# Mutating a minibinder against a diphosphoinositol-polyphosphate diphosphatase

The target is a diphosphoinositol-polyphosphate diphosphatase from Enterobacterales, or possibly one domain of it.

Target sequence: MEIKSINDIRYLKFLFIAYFFLLIGCNSRPTDIPVPPENFYQVSEKIYRSGQPTPGEMKWLEAQGIKTIINLREYHSDSDDVKNTQLEAFQVKMNAGRITDEDIIAVLRKINSSSGPVLVHCWHGSDRTGTVIAMYRLIFENWTKEQAITELRKKEYGYHELFFPNIVQYLEEVDISVIKQQVFD

Starting 64-residue minibinder: MSIKEKISIFILSFIVFILDFQMRIVEKIIKKRGGSNKELDDAREFLSYSRSGVKFLLKKAKKQ

The predicted pose of the binder on its target:
């Protein structure tokens, strides 16, 4: 059936929306299979990092002994994804283009108060996750800013530095003493 | 400012405009249906992430 009367604005809006949703809907990864999440790595005895776990990957994480999931995404809640697990879901909504001390302190305070292993994730596990892991190294492990930025830039983590140069700038400029004071108060 | 720099600024500015327009459409859909879902939340995440990244590219191009 062919379109015989076309409103150019409606047609363009439809094509644009359809193209956008096709790009988003190209994620073909099975949601029920209990495998490691994408971009999954151990950071320390307590801390792991990854991209967004599916519900099946949440069950896998539970089976590995992880107790708490810290979600950094602005627009996704893990609550449905963890509902068939005993995992604690905690969220600090972060914008990769605008990192704030308040958000970092909130995540690090949650890490500090957690007694069991913690997974930190965003969508890709690269930019927001990499920022939080860098701050974890600076605050909890007393790494230098150079060491933390070097780890952030490891190829396997996929930090999008061209898109988010502000992340390195934040790490270079952050006052470690101010953050420590508020995380450990 | 070179012709290549002017073209880059125009393209990046147009991309930001399109991303803002798409976000407004997604927000209207969410409001009309009375709530979000996974697909609409993923759309907002992608649009917010992409807009922030393209704005940094635009800022860099304008410094030339």
């Amino acid at each position: 059936m062919e379109i015989k009367s076309i409103n150019d604005i409606r047609y363009l809006k439809f094509l644009f929306i359809a193209y956008f949703f096709l790009l988003i809907g190209c994620n073909s990864r099975p949601t029920d299979i209990p495998v490691p999440p994408e971009n999954f790595y151990q950071v320390s005895e307590k801390i792991y990092r990854s991209g967004q776990p599916t519900p099946g990957e949440m069950k896998w994480l539970e089976a590995q002994g992880i107790k708490t999931i810290i979600n950094l995404r602005e627009y996704h809640s893990d609550s449905d994804d963890v509902k068939n697990t005993q995992l604690e879901a905690f969220q600090v909504k972060m914008n990769a283009g605008r990192i704030t001390d308040e958000d970092i302190i909130a995540v690090l305070r949650k890490i500090n108060s957690s007694s069991g292993p913690v997974l930190v994730h965003c969508w890709h596990g690269s930019d927001r996750t990499g920022t939080v892991i860098a701050m974890y190294r600076l605050i909890f492990e007393n790494w230098t800013k150079e060491q933390a930025i070097t780890e952030l830039r490891k190829k396997e983590y996929g930090y999008h530095e061209l898109f988010f140069p502000n992340i390195v700038q934040y790490l270079e400029e952050v006052d470690i003493s101010v953050i420590k004071q508020q995380v450990f108060d | 400012m070179s012709i290549k720099e002017k073209i880059s600024i125009f393209i990046l500015s147009f991309i930001v405009f399109i991303l803002d327009f798409q976000m407004r459409i997604v927000e209207k859909i969410i409001k009309k249906r009375g709530g979000s879902n996974k697909e609409l939340d993923d759309a907002r995440e992608f649009l917010s992430y992409s807009r922030s990244g393209v704005k940094f590219l635009l800022k860099k191009a304008k410094k030339q």

The target site includes loop residues R73 to H76, N95 to G97, W123, H124, H160 and L162 to F164. Target helices add F16, Y19, F20, D127, R128, P165 and N166.

All structures and binding effects here are computed predictions, not experimental findings. Each round mutates the incumbent, the best binder so far, and mutations carry forward only when the variant replaces it.

## Round 1: R44H

Binder R44, in helix 2, rests against target Y75. True or false: R44H changes predicted binding very little.

Result: False; predicted binding deteriorates sharply. H44 still meets target Y75, but the binder shifts, and its E45 loses packing against target R73 and a hydrogen bond to the target E74 backbone. A rigid ring may fit here less easily than a flexible chain.

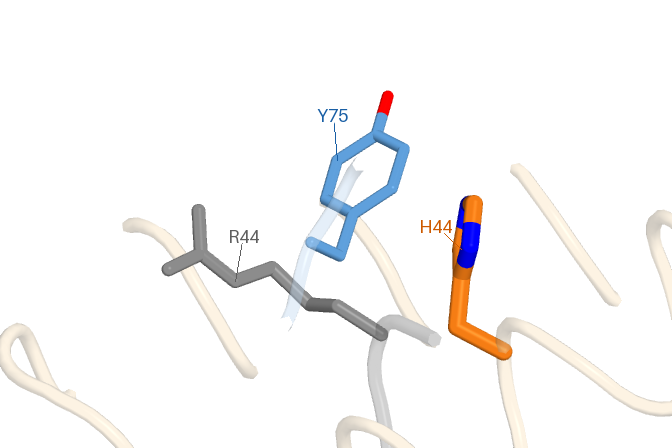
R44H beside target Y75, with the old side chain gray, the new one orange and the target blue. Each close-up shows one of several predicted models, with close polar atoms joined by dashes; the description keeps to bonds found in a majority of the models.

## Round 2: L12Y and S52A

Binder L12, in helix 1, has no stable target contact, while S52, in helix 2, hydrogen-bonds to target N95. Is binding lower or higher after L12Y and S52A?

Result: Neither; the prediction is essentially the same, and the incumbent stays. Y12 finds no partner, and A52 only grazes target N95, G97 and F164. The serine's hydrogen bond appears dispensable.

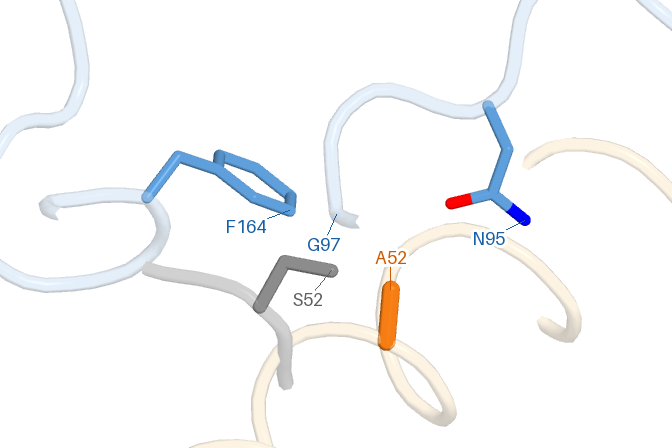
S52A with target N95, G97 and F164.

## Round 3: F56N

Binder F56, in helix 2, lies against target G97, F164, P165 and N166. Does F56N improve complementarity at the interface?

Result: Yes, predicted binding improves greatly, and this variant becomes the incumbent. N56 keeps contact with target P165 and hydrogen-bonds to target N166 and the backbone of F163. An amide can both donate and accept hydrogen bonds, so it probably satisfies polar groups that the phenyl ring could only cover.

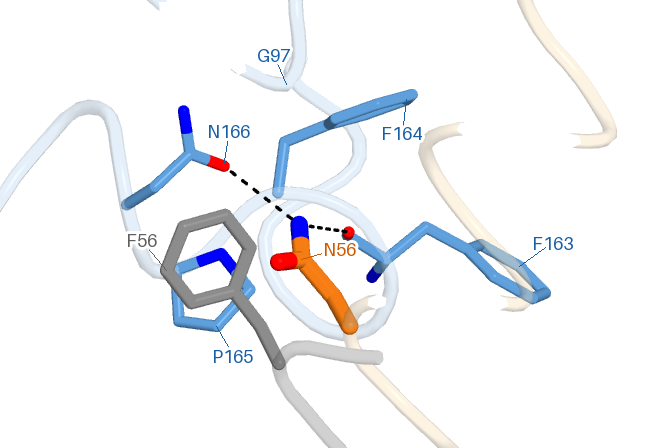
F56N with target G97 and F163 to N166.

## Round 4: S13K

Binder S13, in helix 1, makes no lasting contact with the target. Is binding worse or better with S13K?

Result: Neither; modelled binding is about the same, and S13 stays. The lysine also has no regular partner, which probably explains why its charge matters little.

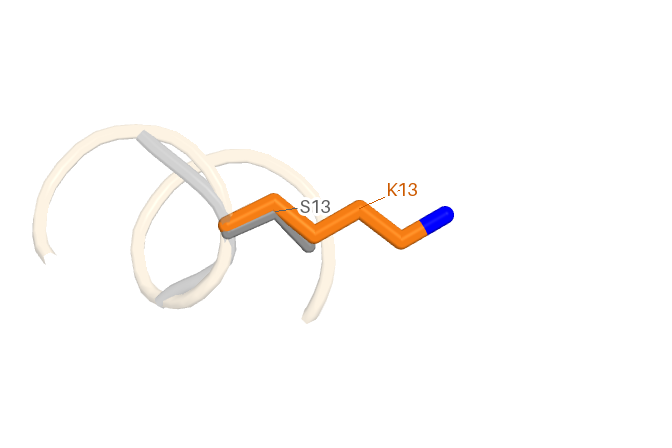
S13K, with the old binder laid onto the new pose and no target residue near enough to draw.

## Round 5: E45W and L57T

In helix 2, binder E45 forms salt bridges with target R73 and R128, touches W123 and hydrogen-bonds to the backbone of E74 and Y75. Binder L57 leans on target L162 and F163. With E45W and L57T, is binding tightened or loosened?

Result: Greatly loosened, by the look of the prediction. The variant cannot be placed reliably, so its contacts are unknown. Putting a bulky neutral ring between two target arginines in place of a carboxylate is a plausible cause, though L57T may contribute.

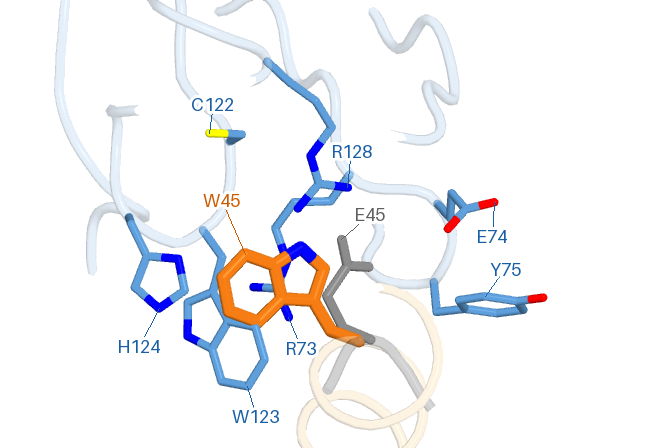
E45W laid onto the earlier design's pose, near target R73, E74, Y75, W123 and R128.

## Round 6: A43V and E45R

In the incumbent, A43 of helix 2 has no consistent contact, while E45 pairs with target R73 and R128. Are A43V and E45R likely to harm binding?

Result: Yes, the predicted harm is large. No dependable binding arrangement emerges. R45 would bring positive charge toward two target arginines, making repulsion a likely reason, although A43V is not tested separately.

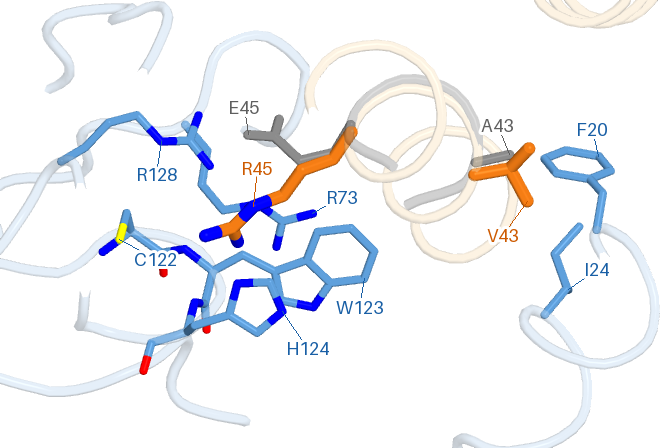
E45R and A43V laid onto the earlier design's pose, near target F20, I24, R73, W123 and R128.

## Round 7: D42N and R44L

In helix 2, binder D42 forms a salt bridge with target R73 and touches W123, while binder R44 meets target Y75. True or false: D42N with R44L changes predicted binding very little.

Result: True, and neither is kept. N42 hydrogen-bonds to target R73 and still touches W123, and L44 maintains the contact with target Y75. Neither charge seems essential when both go together, which suggests that histidine's problem in round 1 goes beyond lost charge.

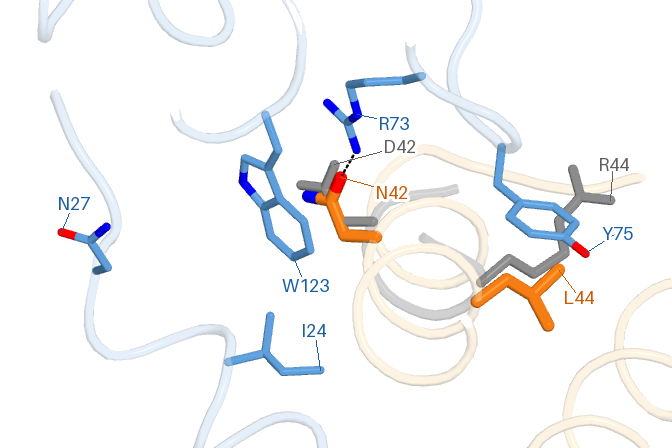
D42N and R44L with target R73, Y75 and W123.

## Round 8: F46M

Binder F46, in helix 2, sits against target Y19 and W123. Is binding lower or higher after F46M?

Result: Neither; computed binding is essentially the same, and F46 remains. M46 retains the contact with target W123 but not Y19, so a flexible nonpolar chain may be enough here.

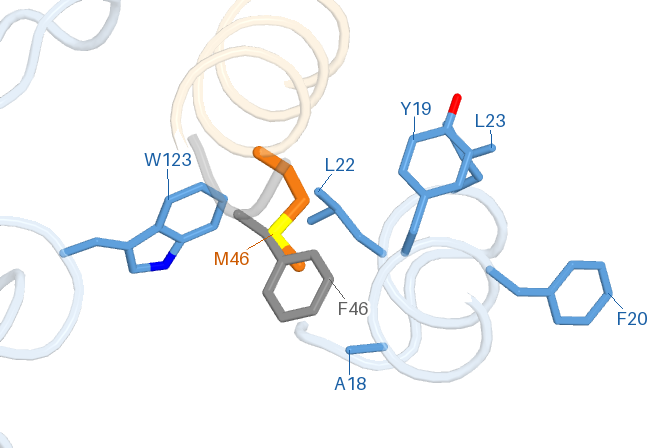
F46M with target Y19, F20, L23 and W123.

## Round 9: V16I and A61V

Neither binder V16, in helix 1, nor A61, in helix 2, regularly touches the target. Do V16I and A61V improve complementarity?

Result: No, predicted binding is about unchanged, and the incumbent stands. Both larger side chains remain out of steady contact, so their extra bulk presumably has nothing on the target to fill.

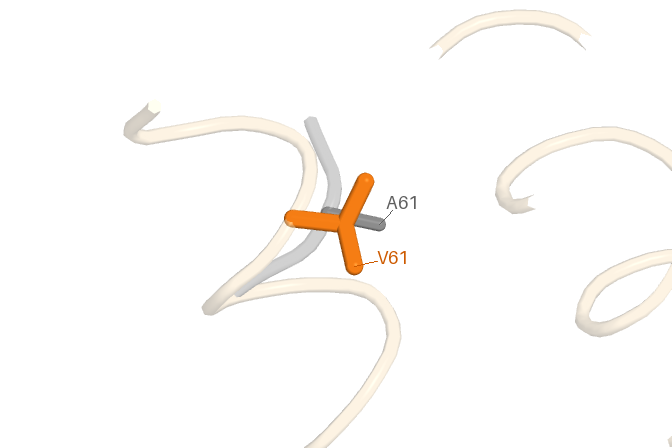
A61V, with no target residue near enough to draw.

## Round 10: D41L

Binder D41, in helix 2, lies against target Y75. Is binding worse or better with D41L?

Result: Worse, according to the prediction. L41 still touches target Y75, but the binder moves. Its M23 and S48 lose contact with that tyrosine, while its E45 gains contact there and its K38 forms a salt bridge with target D81. The short polar side chain may favor a better seating, though these mixed changes do not settle the cause.

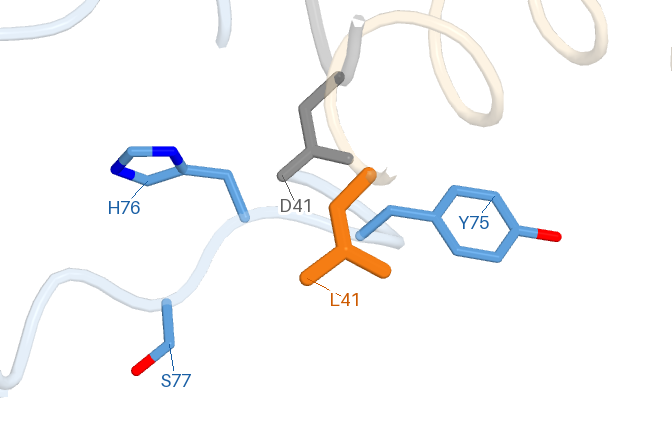
D41L with target Y75, H76 and S77.

## Round 11: I15F and S48F

Binder I15, in helix 1, has no stable contact. Binder S48, in helix 2, hydrogen-bonds to target E74 and touches Y75. With I15F and S48F, is binding tightened or loosened?

Result: Much loosened, in the model. F15 reaches target L12 and F16, and F48 lies against target E74, Y75 and N95 without the hydrogen bond. Binder M23 loses target Y75, and binder Y49 loses target A96. A large ring at position 48 may crowd the polar loops, but either mutation could be responsible.

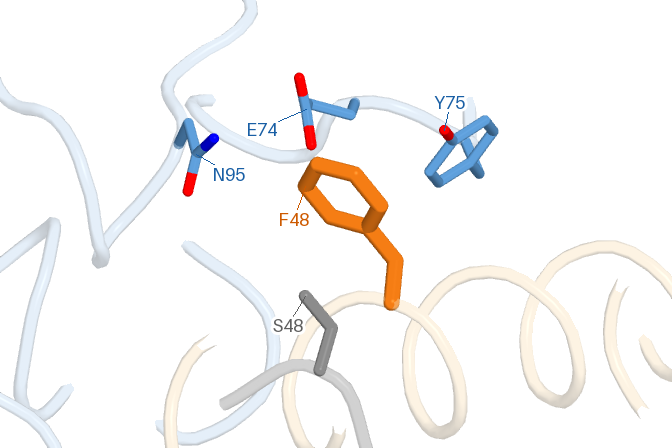
S48F with target E74, Y75 and N95.

## Round 12: A43Y

Binder A43, in helix 2, has no regular partner on the target. Is A43Y likely to harm binding?

Result: No, it is predicted to be neutral, and it is not kept. Y43 reaches target F20 and I24, and the binder shifts, bringing its F46 against target F20 too. The contacts do not explain why this added packing brings no gain.

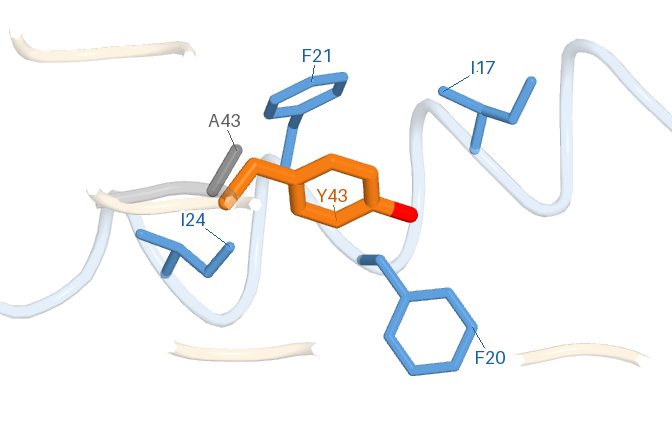
A43Y with target I17, F20, F21 and I24.

## Round 13: I7W and L47I

Binder I7, in helix 1, and L47, in helix 2, both lack lasting target contacts in the incumbent. True or false: I7W with L47I changes predicted binding very little.

Result: True, so the incumbent stays. W7 gains no partner and I47 merely brushes target L23, suggesting that both positions are peripheral.

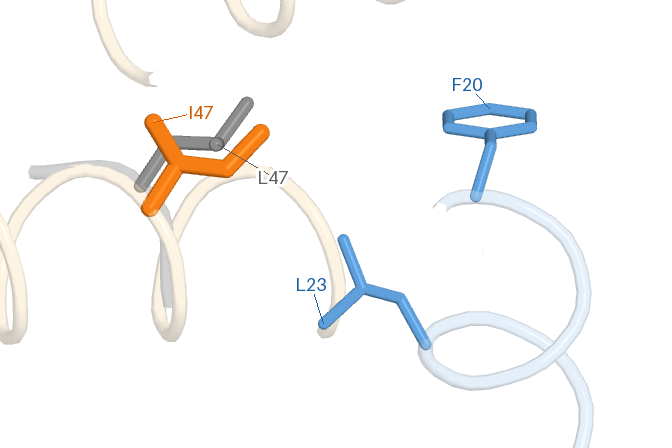
L47I with target F20 and L23.

## Round 14: Y49I

Binder Y49, in helix 2, nestles against target A96, H124 and F164 and hydrogen-bonds to D127 and H160. Is binding lower or higher after Y49I?

Result: Neither; the prediction is essentially the same, and Y49 stays. The binder shifts, and I49 meets target W123, R128 and F164. New packing may offset the lost hydrogen bonds.

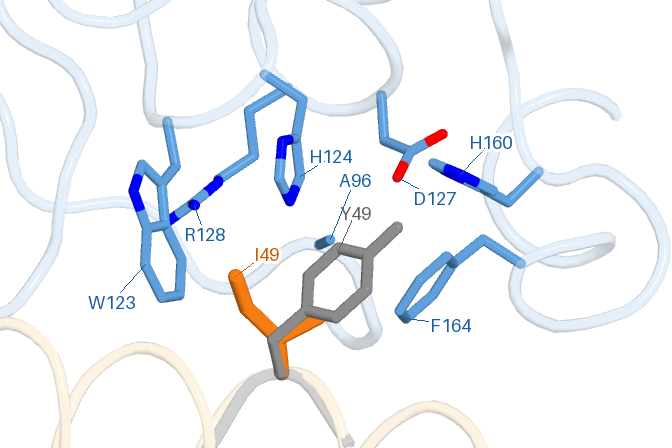
Y49I with target A96, W123, H124, D127, R128, H160 and F164.

## Round 15: F14L and E45D

Binder F14, in helix 1, has no consistent contact. Binder E45 pairs with target R73 and R128 and bonds to the backbone of E74 and Y75, close to E74's negative charge. Do F14L and E45D improve complementarity?

Result: Yes, predicted binding improves, and both mutations join F56N in the incumbent. D45 keeps the salt bridge to target R73 and hydrogen-bonds to the backbone of E74, Y75 and now H76. It loses the bridge to target R128 but also the close approach to E74's charge, and it packs against target Y75 while binder S48 ceases to. Since L14 has no steady contact, the shorter acid's fit is the likelier cause, though it is not isolated.

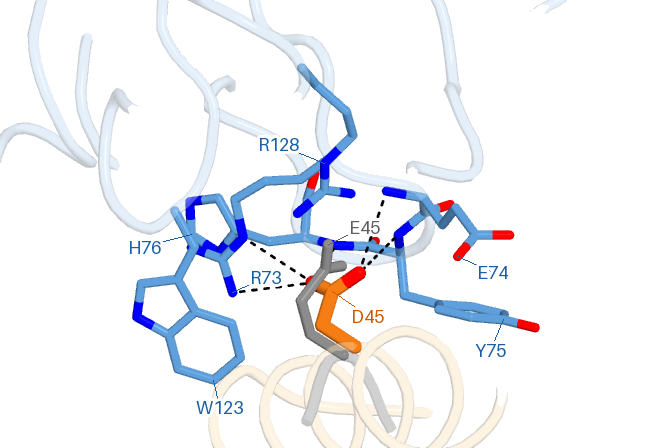
E45D with target R73 to H76, W123 and R128.

## Round 16: S52L and K60E

In helix 2, binder S52 hydrogen-bonds to target N95, and binder K60 just grazes target L162. Is binding worse or better with S52L and K60E?

Result: Far worse, as modelled. L52 lies against target G97, and E60 has no stable contact. Binder D42 leaves target W123 and bonds to H76, while binder K38 pairs with target D81. Because alanine is tolerated at position 52, leucine's bulk is more suspect than the missing hydrogen bond, although the charge reversal may also matter.

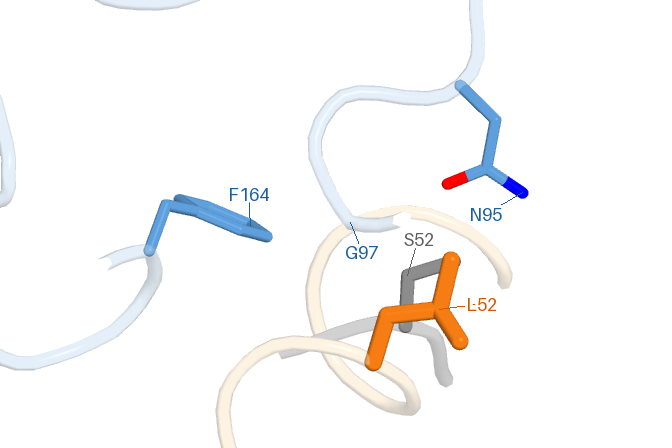
S52L with target N95, G97 and F164.

## Round 17: L19P

Binder L19, in helix 1, makes no lasting target contact. With L19P, is binding tightened or loosened?

Result: Loosened, by the look of the prediction. P19 lightly brushes target Y19, while binder L47 gains contact with that tyrosine and binder D41 with target H76. These contacts do not explain the loss. Proline lacks the backbone hydrogen that helical bonding needs, so it may distort helix 1.

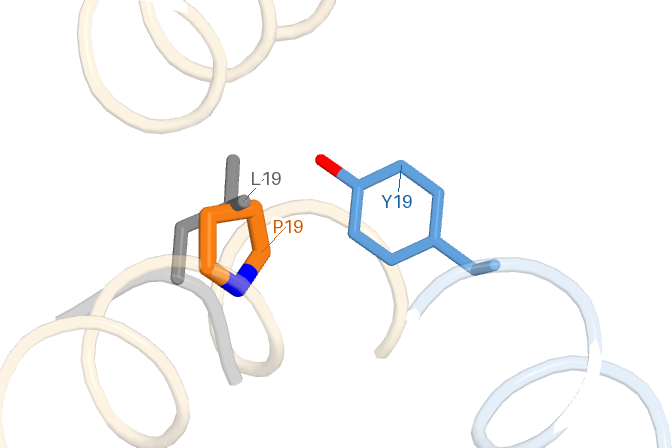
L19P with target Y19.

## Round 18: Y49I alongside F14L and E45D

In the incumbent, which now carries D45, binder Y49 still touches target A96, H124 and F164 and bonds to D127 and H160. Is Y49I likely to harm binding in this setting?

Result: No, it is again predicted to be neutral and is not kept. I49 meets target W123, R128 and F164, and binder D45 comes near the like charge of target E74. As before, the new packing may compensate for what is lost.

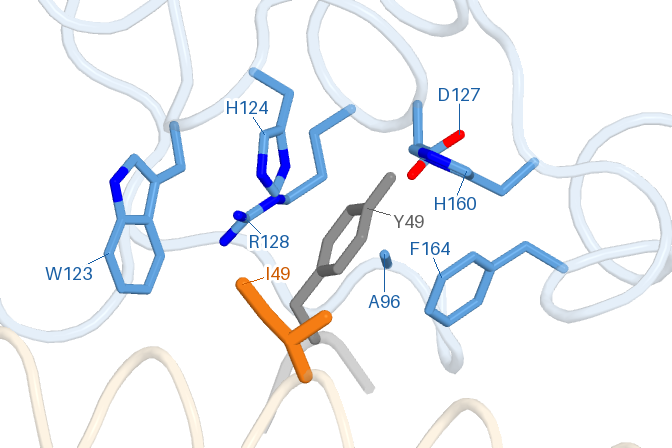
Y49I among target A96, W123, H124, D127, R128, H160 and F164.

## The best design and what the target wants

The best design carries F14L, E45D and F56N. It is predicted to bind far better than the starting binder, with a confidently modelled interface.

Final sequence: MSIKEKISIFILSLIVFILDFQMRIVEKIIKKRGGSNKELDDARDFLSYSRSGVKNLLKKAKKQ

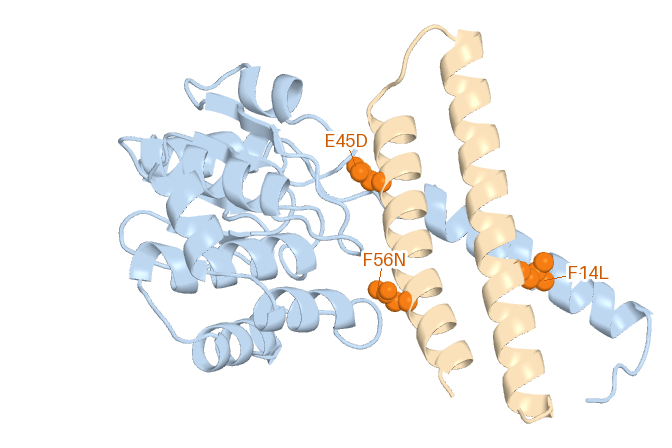
The final complex, with the target pale blue, the binder pale orange and side chains that differ from the start as orange spheres.

The predictions favor an interface carried mainly by binder helix 2, with short polar side chains that bond to the target's loop backbones. The clearest case is asparagine at position 56, facing target F163 and N166. Position 45 appears to want an acid, probably aspartate in preference to glutamate, against target R73 to H76.

Around these, the predictions favor aspartate over leucine at binder position 41 and, judging from paired mutations, small residues at 48 and 52. Other binder positions are more forgiving: 46 accepts phenylalanine or methionine, 49 accepts tyrosine or isoleucine, and 42 and 44 accept asparagine and leucine together.

The predictions argue against histidine at binder position 44 and proline at 19. Less directly, they argue against tryptophan or arginine at 45 and bulky side chains at 48 or 52. Adding nonpolar bulk at the margins of the interface brings no predicted gain.